# Nanobody substitutions against a phage ABA sandwich domain

The target is a phage ABA sandwich domain-containing protein from Bacillaceae.

Target sequence: MNKKDRIVREILGWKEHGKNCWYDVEKDAFVHESYFLPEKFMEHAMVIVKKLEMFGVKYRTNGVSIVCFDNAVGTGATLPEAITDAAYALIEDYYSVAENRS

Starting nanobody, numbered sequentially along the chain: QVQLQESGGGLVQPGGSLRLSCSASGSTISGYIMGWYRQALGKQRELVANIARGGNTYYIDSVKGRFTISRDNAKNMVYLQMNSLKPEDTAVYFCNARLFPFTSSGDEYNYWGQGTQVTVSS

The predicted pose of the binder on its target:
């Protein structure tokens, strides 16, 4: 599972629907994977940011290349890439902590 | 395992106030994102407010400025202060505890109370 698929599944809660397609349960809408490119388009990256903010996650950035979601840090050549990288790092941090909790 | 019990619901006139309480047992809430959701008759359950373990909050637009979520980790309690209530706020209100800030379909670490009815009627 690639980084985008992990973010879509975990953070956005979309469900796999056939080949290369997702179902957005909240909007009752189908989304082909080519329509959601968060590493490329800021508008798509902001979907991730807004979803995390709904759970009280703090979004911080230098505006160009570094993003933090709480204590998870991501970097990239562009802000959308940094957002996506940070979202993936947040997922990794939480699953690592969950494994280590008794 | 976290068990959640809501209280403080009731019947109130438009413009009135209520304070909902959520008592947690089985585990401390300090490691959890705590939230209030509501479900009106014939509708899907919707988020009202969340409060992160560090205290950062989120509110849906329709309740901003009127509702305040808070937590008291020492007492294992979460609260929702509801002011300027409107008929549209009528719903069963559910307390929620979740470990992850994710929408994922696997809800192993996602706990719900039984709900408390809030009715706003003239």
């Amino acid at each position: 599972m690639n980084k985008k698929d992990r973010i879509v599944r975990e953070i956005l809660g979309w469900k796999e629907h056939g080949k290369n397609c997702w179902y957005d349960v909240e909007k009752d809408a189908f989304v082909h994977e080519s329509y959601f490119l968060p590493e490329k388009f800021m508008e798509h990256a902001m979907v991730i940011v807004k979803k995390l903010e709904m759970f009280g996650v703090k979004y911080r950035t230098n505006g160009v290349s570094i993003v933090c979601f709480d204590n998870a840090v991501g970097t990239g050549a562009t802000l959308p890439e940094a957002i996506t990288d940070a979202a993936y790092a947040l997922i990794e941090d939480y699953y690592s902590v969950a494994e280590n909790r008794s | 395992q976290v068990q959640l019990q809501e209280s403080g619901g009731g019947l109130v006139q438009p413009g009135g106030s209520l304070r909902l309480s959520c008592s947690a047992s089985g585990s401390t809430i300090s490691g959890y994102i705590m939230g209030w959701y509501r479900q009106a008759l014939g509708k899907q359950r919707e988020l009202v407010a969340n409060i992160a373990r560090g205290g950062n909050t989120y509110y849906i637009d329709s309740v901003k400025g009127r509702f305040t979520i808070s937590r008291d980790n020492a007492k294992n309690m979460v609260y929702l202060q509801m002011n300027s209530l409107k008929p549209e706020d009528t719903a069963v209100y559910f307390c929620n505890a979740r470990l992850f800030p994710f929408t994922s379909s696997g809800d192993e670490y996602n706990y719900w109370g039984q709900g408390t009815q809030v009715t706003v009627s003239s």

All structures and outcomes here are model predictions rather than experimental results.

## The CDR loops around target F55 and R101

Trial 1. The binder with L99N is expected to bind far less avidly than the starting design, the first incumbent. Binder L99, in CDR3, only grazes target Y94 and R101, yet the variant has no reliable pose. The contacts do not explain this; the leucine may support its own loop.

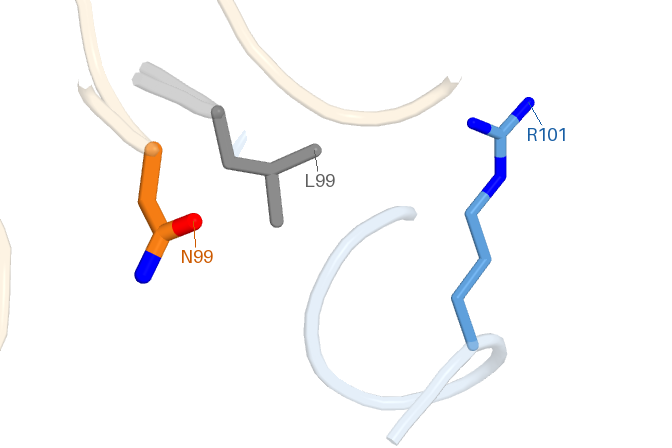
L99N near target R101, with the old side chain gray, the new one orange and target residues blue. Each close-up shows one of several predicted models, with close polar atoms joined by dashes; the text counts only contacts that most of the models share.

Trial 2. If G31I were made, predicted binding would be about the same. The CDR1 glycine brushes target R101, and the isoleucine finds no steady partner. Binder R53 moves away from the like-charged R101 while binder F100 loses target Y95 and A98, effects that may cancel. The incumbent stays.

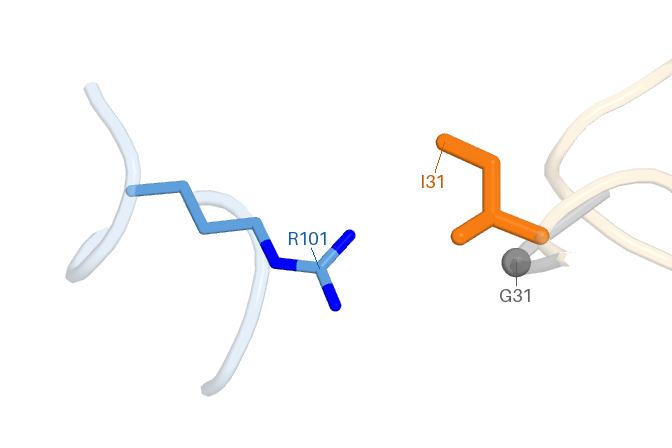
G31I near target R101.

Trial 3. With N50H, Y58F and P101G, the modelled complex is likely far looser, and no pose is dependable. In the incumbent, CDR2 residue N50 hydrogen-bonds to the target M54 backbone and rests on F55, binder Y58 covers target E53 and M54, and CDR3 residue P101 lies against target F55, V57 and Y94. Any of these could matter, and all three are kept.

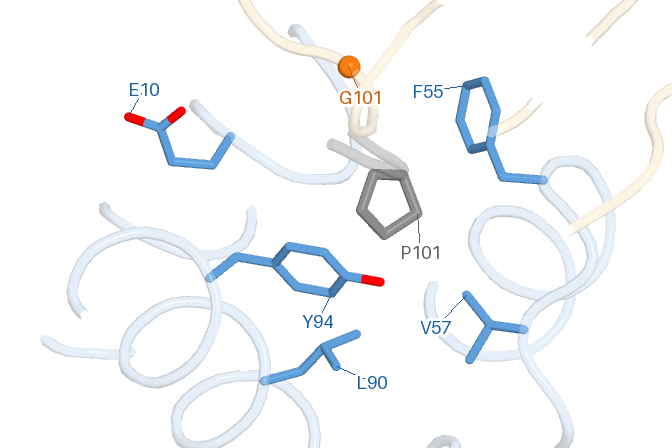
P101G overlaid on the earlier pose, with target E10, F55, V57, L90 and Y94.

Trial 4. Introducing R98Q sharply decreases predicted affinity. Arginine and glutamine at this CDR3 position both lie against target F55, so the contacts give no clear reason. Arginine's positive charge may suit the aromatic ring better, and it stays.

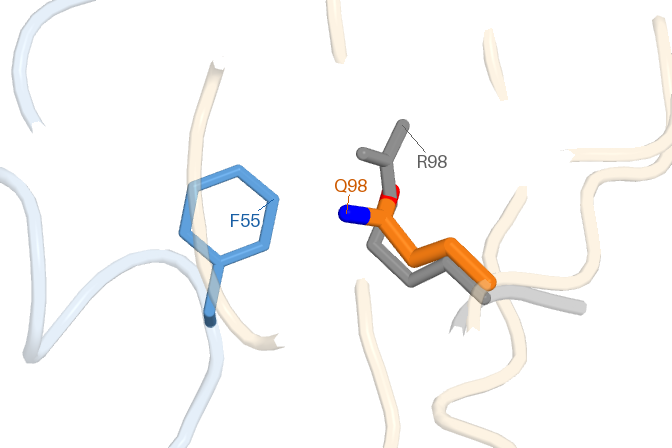
R98Q beside target F55.

Trial 5. With G31I, F102G, T103L and Y109D, the modelled association seems to improve, and this variant becomes the incumbent. The pose shifts. In CDR3, F102 had nestled among target E10, I11, L52, L90, I91 and Y94, whereas G102 makes a backbone hydrogen bond with E10. L103 gives up the threonine's hydrogen bonds to target E10 and I11 and has no steady contact.

Binder D109 forms a salt bridge with target R101, where the tyrosine had no lasting partner, and binder I31 now leans on target V97 and R101. Binder Y32 gains a hydrogen bond to R101, and binder I33 meets target F55. Binder R53 trades its proximity to R101 for a salt bridge with target D93, while binder N56 loses its hold on target G56 and K58. Better charge pairing may outweigh the lost packing, but no single substitution can be credited.

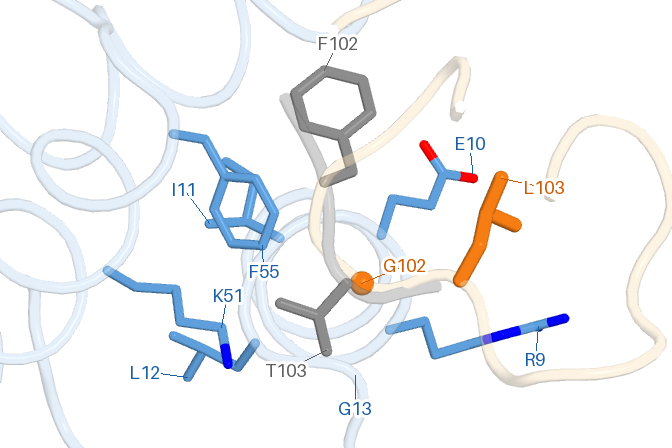
F102G and T103L beside target R9 to G13, K51 and F55.

## CDR2 and the target surface from E53 to K58

Trial 6. The binder with Y58S is predicted to bind far less avidly than the incumbent. Serine hydrogen-bonds to the backbone of target E53 and M54, but these bonds apparently cannot replace the tyrosine ring's broad packing on those residues.

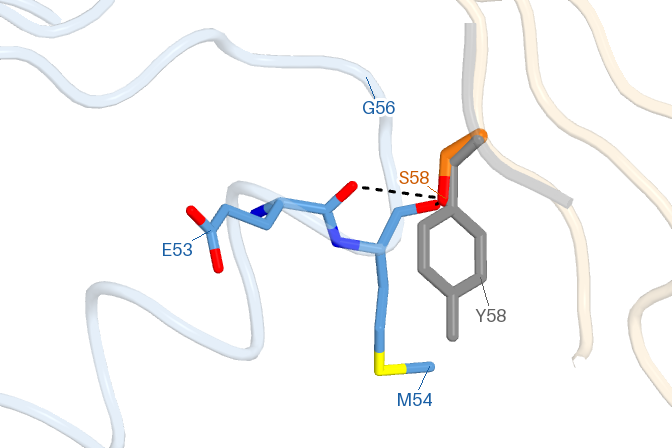
Y58S beside target E53, M54 and G56.

Trial 7. If Y58V were made, predicted binding would be compromised, though less severely than with serine. Valine keeps target M54 but misses E53. Binder N56 regains target G56 and K58, and binder F100 reaches target I91, while binder P101 loses target I11 and Y94. A small hydrophobic group seems only a partial replacement for the ring, so Y58 stays.

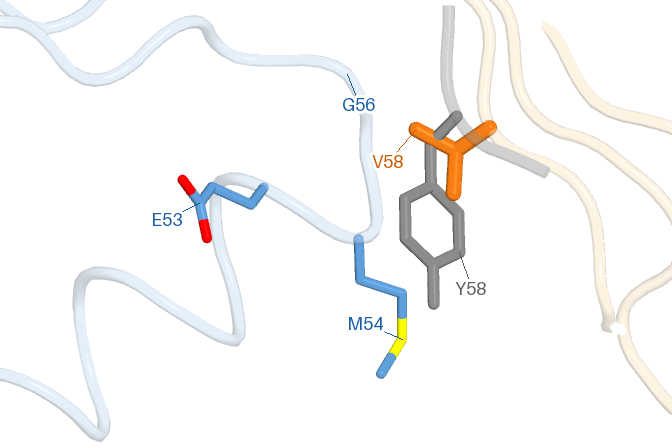
Y58V beside target E53, M54 and G56.

Trial 8. The complex with Y32I, I33L and N56K is predicted to be much looser, with no reliable pose. In CDR1, isoleucine cannot make Y32's hydrogen bond to target R101, and leucine reshapes the side chain resting on target F55. In CDR2, lysine replaces an asparagine that only skims target G56, K58 and D70. None is carried forward.

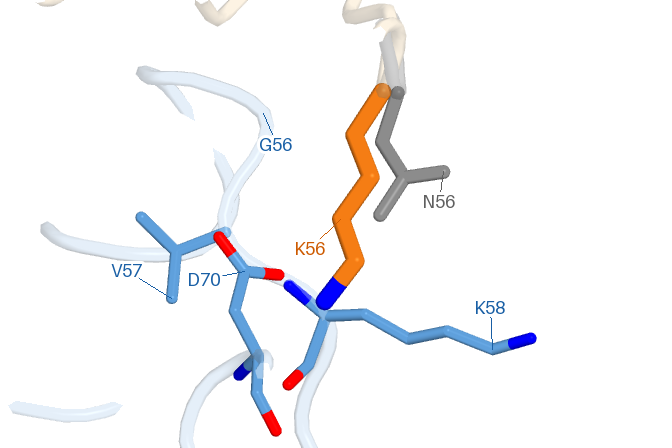
N56K overlaid on the earlier pose, with target G56, V57, K58 and D70.

Trial 9. Introducing N56K alone greatly lowers predicted affinity, so it could account for much of the previous result. The lysine makes fuller contact with target G56 and K58 than asparagine does, but it sets one positive charge beside another. Repulsion or crowding is a plausible cost.

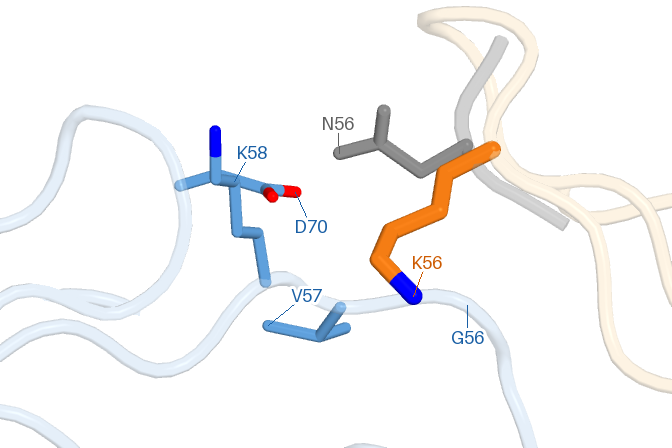
N56K beside target G56, V57, K58 and D70.

Trial 10. With N56G, the computed association seems to improve, giving a new incumbent. The binder's glycine only skims target G56 and K58, but binder A52 now reaches target V57. Removing the side chain may let CDR2 settle closer, which would also fit the result for lysine.

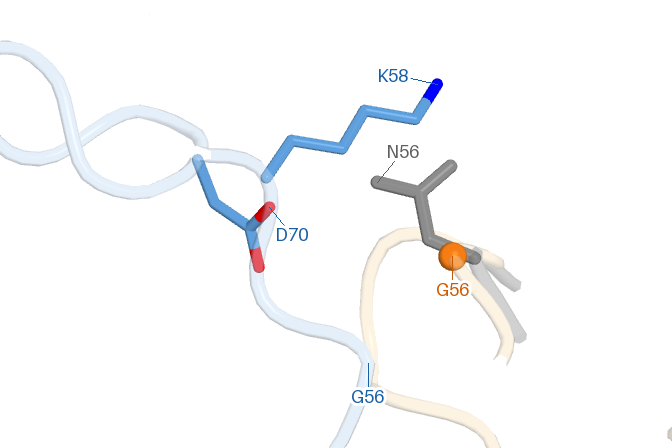
N56G beside target G56, K58 and D70.

## The flanking loops and the CDR3 tip near target E10

Trial 11. The binder with Y32R, Y58R and D107S is expected to bind far less avidly than the incumbent, and it has no dependable pose. Binder Y32 had hydrogen-bonded to target R101, Y58 had rested on target M54, and CDR3 residue D107 had brushed target K15. Arginine at 32 could repel R101, though the three effects cannot be separated.

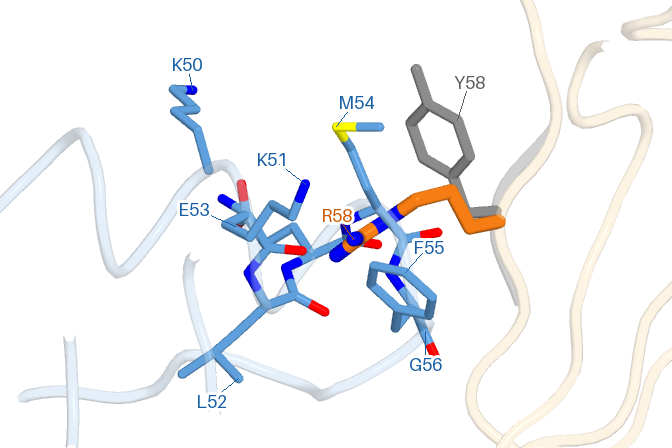
Y58R overlaid on the earlier pose, with target K50 to G56.

Trial 12. If A52L, P101G, G102T and D109Q were made, predicted binding would be severely compromised. The pose shifts, with binder L52 adding target F55 to the alanine's contacts and binder F100 moving from target Y95 onto I11, L52 and F55. Binder G101 bonds to the target E10 backbone but gives up proline's packing on I11, F55 and Y94, and T102 loses glycine's backbone bonds to E10 and I11.

Neutral Q109 loses the salt bridge to target R101. Hydrogen bonds from binder Y32 to R101 and from binder S104 to target K15 also disappear. The new packing apparently cannot offset these losses, and the incumbent stays.

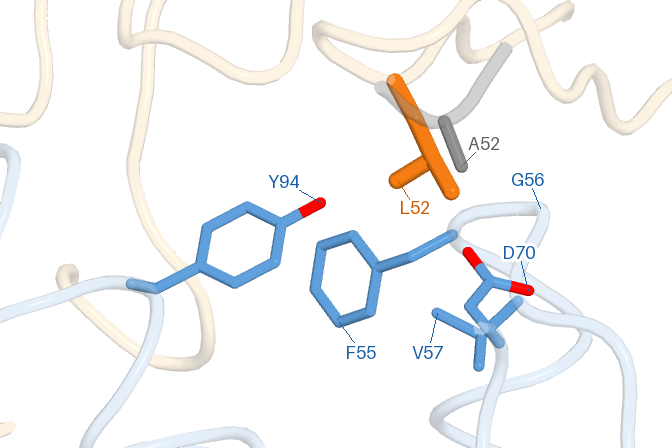
A52L among target F55, G56, V57, D70 and Y94.

Trial 13. The complex with G102S is likely far looser in the model. Serine keeps the backbone bond to target E10, adds a hydrogen bond to the R9 backbone and touches E10 and I11. However, the backbone bond to I11 goes, binder P101 loses I11, and binder A52 loses target V57. In this pose, even a small side chain may displace the loop, so glycine is kept.

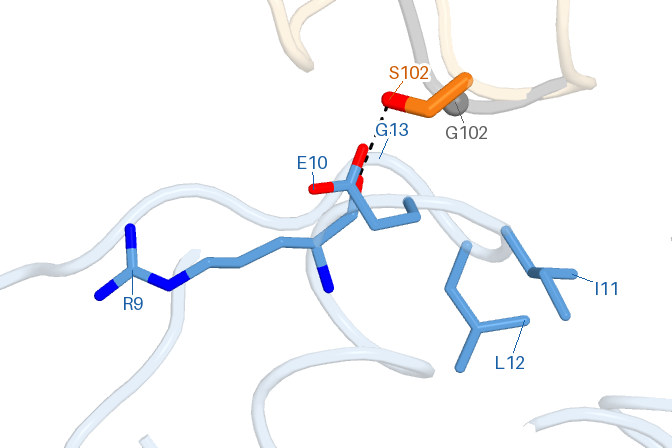
G102S beside target R9 to G13.

Trial 14. Introducing Y58R decreases predicted affinity, though less than the combination in trial 11. Arginine lies against both target E53 and M54, where the incumbent's tyrosine rests on M54 alone, but it forms no salt bridge with E53. Taken with serine and valine, this suggests that a flat aromatic ring suits the patch best.

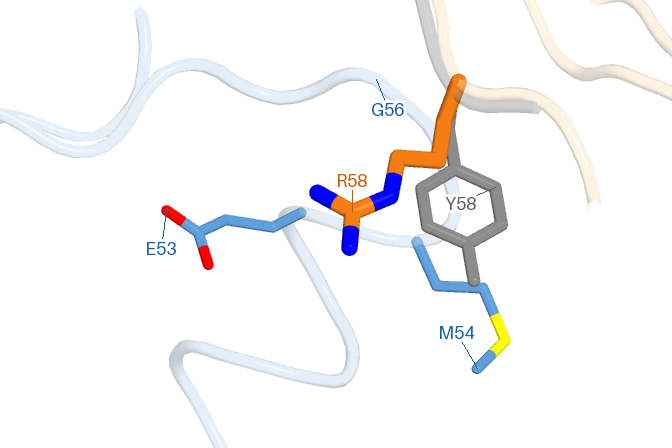
Y58R beside target E53, M54 and G56.

## The target helix from D93 to R101 and its neighbor E10

Trial 15. With Y32W, R53P, F100E and D109I, the modelled association seems to deteriorate sharply, leaving no reliable pose. The substitutions remove the side chains that pair with target R101 (binder Y32 and D109) and D93 (binder R53). They also put an acid where binder F100 lay against target E10, Y94 and Y95, inviting repulsion from E10. No one cause is isolated, and the incumbent stays.

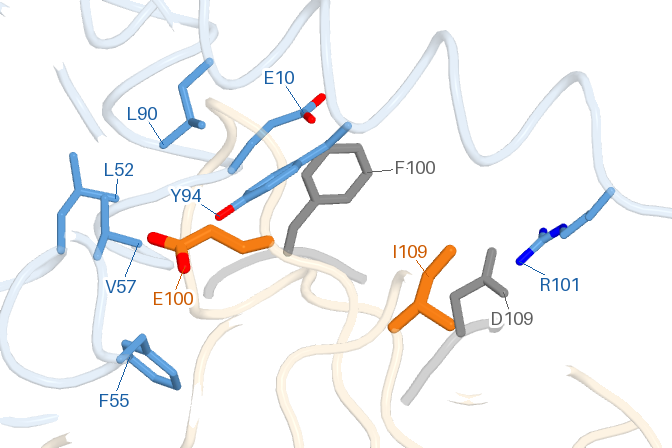
F100E and D109I overlaid on the earlier pose, with target E10, F55, Y94 and R101 among the residues drawn.

Trial 16. The binder with F100H, S104A and D109E is predicted to bind more avidly and becomes the incumbent. Histidine keeps phenylalanine's packing on target E10, Y94 and Y95, and adds hydrogen bonds to Y95 and to both the side chain and backbone of E10. Binder A104 loses serine's hydrogen bond to target K15, E109 preserves the salt bridge to target R101, and binder L99 gains target Y95. A polar ring plausibly suits this partly polar site, although histidine's contribution is not isolated.

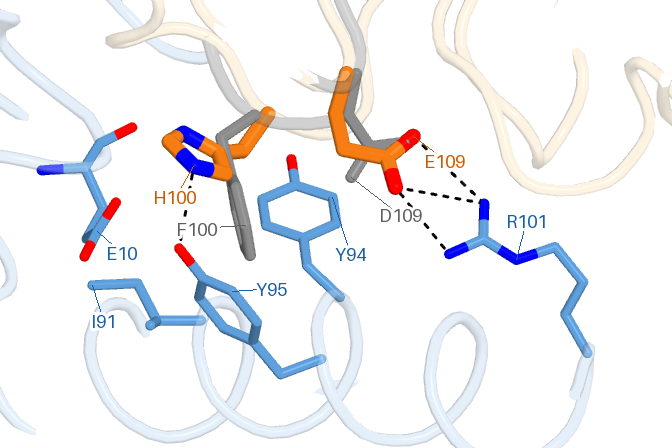
F100H and D109E with target E10, I91, Y94, Y95 and R101.

Trial 17. If S27K, G54P, L99D and G102L were made, predicted binding would be badly compromised, with no dependable pose. Binder S27 and G54 had only grazed target R101 and D70, respectively. Aspartate puts a charge where L99 rested on target Y95 and A98, and leucine adds bulk where G102 bonded to the target E10 backbone. These last two echo trials 1 and 13, but share the uncertainty of any combined change.

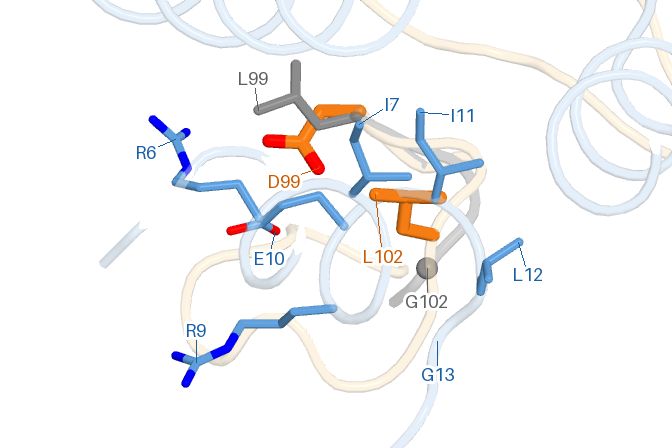
G102L and L99D overlaid on the earlier pose, with target R6, I7 and R9 to G13.

Trial 18. The complex with R53G, L99I, H100R and P101V is predicted to be far looser, again without a reliable pose. Glycine removes R53's salt bridge to target D93 and its packing on Y94 and V97. The other substitutions reshape the CDR3 stretch that meets target E10, I11, F55, Y94, Y95 and A98. The cause is unresolved, and the incumbent stays.

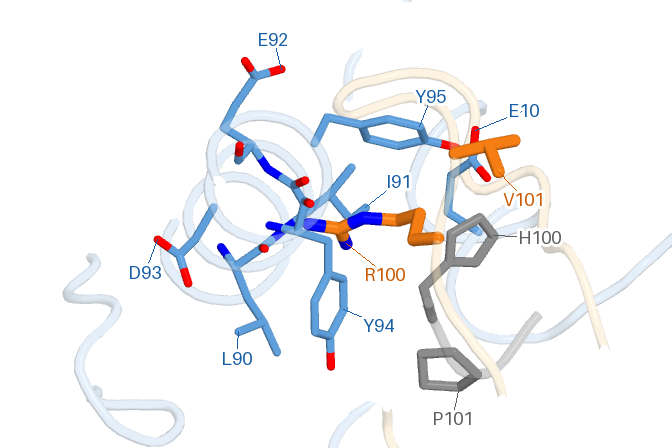
P101V and H100R overlaid on the earlier pose, with target E10 and L90 to Y95.

## What the predictions favor

The best design is the trial 16 variant, carrying G31I, N56G, F100H, F102G, T103L, S104A and Y109E relative to the start. It has a confidently modelled interface and is predicted to bind far better than the starting nanobody.

Final sequence: QVQLQESGGGLVQPGGSLRLSCSASGSTISIYIMGWYRQALGKQRELVANIARGGGTYYIDSVKGRFTISRDNAKNMVYLQMNSLKPEDTAVYFCNARLHPGLASGDEENYWGQGTQVTVSS

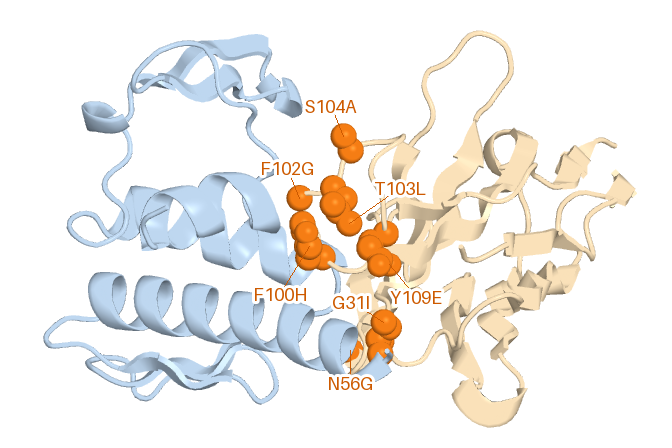
The whole final complex, with the target pale blue, the binder pale orange and side chains that differ from the start as orange spheres.

The predictions favor a binder that covers the target's hydrophobic surface and pairs with the charges at its edges. Around target M54 and F55, that means the Y58 ring, packing from I33, R98 and P101, and N50's hydrogen bond to the target backbone. Along the target helix, it means R53 opposite D93, an acid at 109 and Y32 opposite R101, and hydrophobic I31 and L99 against V97 and A98, respectively. At target E10, the favored arrangement is a hydrogen-bonding ring at binder 100 and glycine at 102. Several of these preferences rest on combined substitutions or on contacts alone.

Single substitutions give the firmest guidance. The predictions favor glycine at binder 56 and argue against lysine there, asparagine at 99, glutamine at 98, serine at 102 in the final pose, and serine, valine or arginine in place of the ring at 58.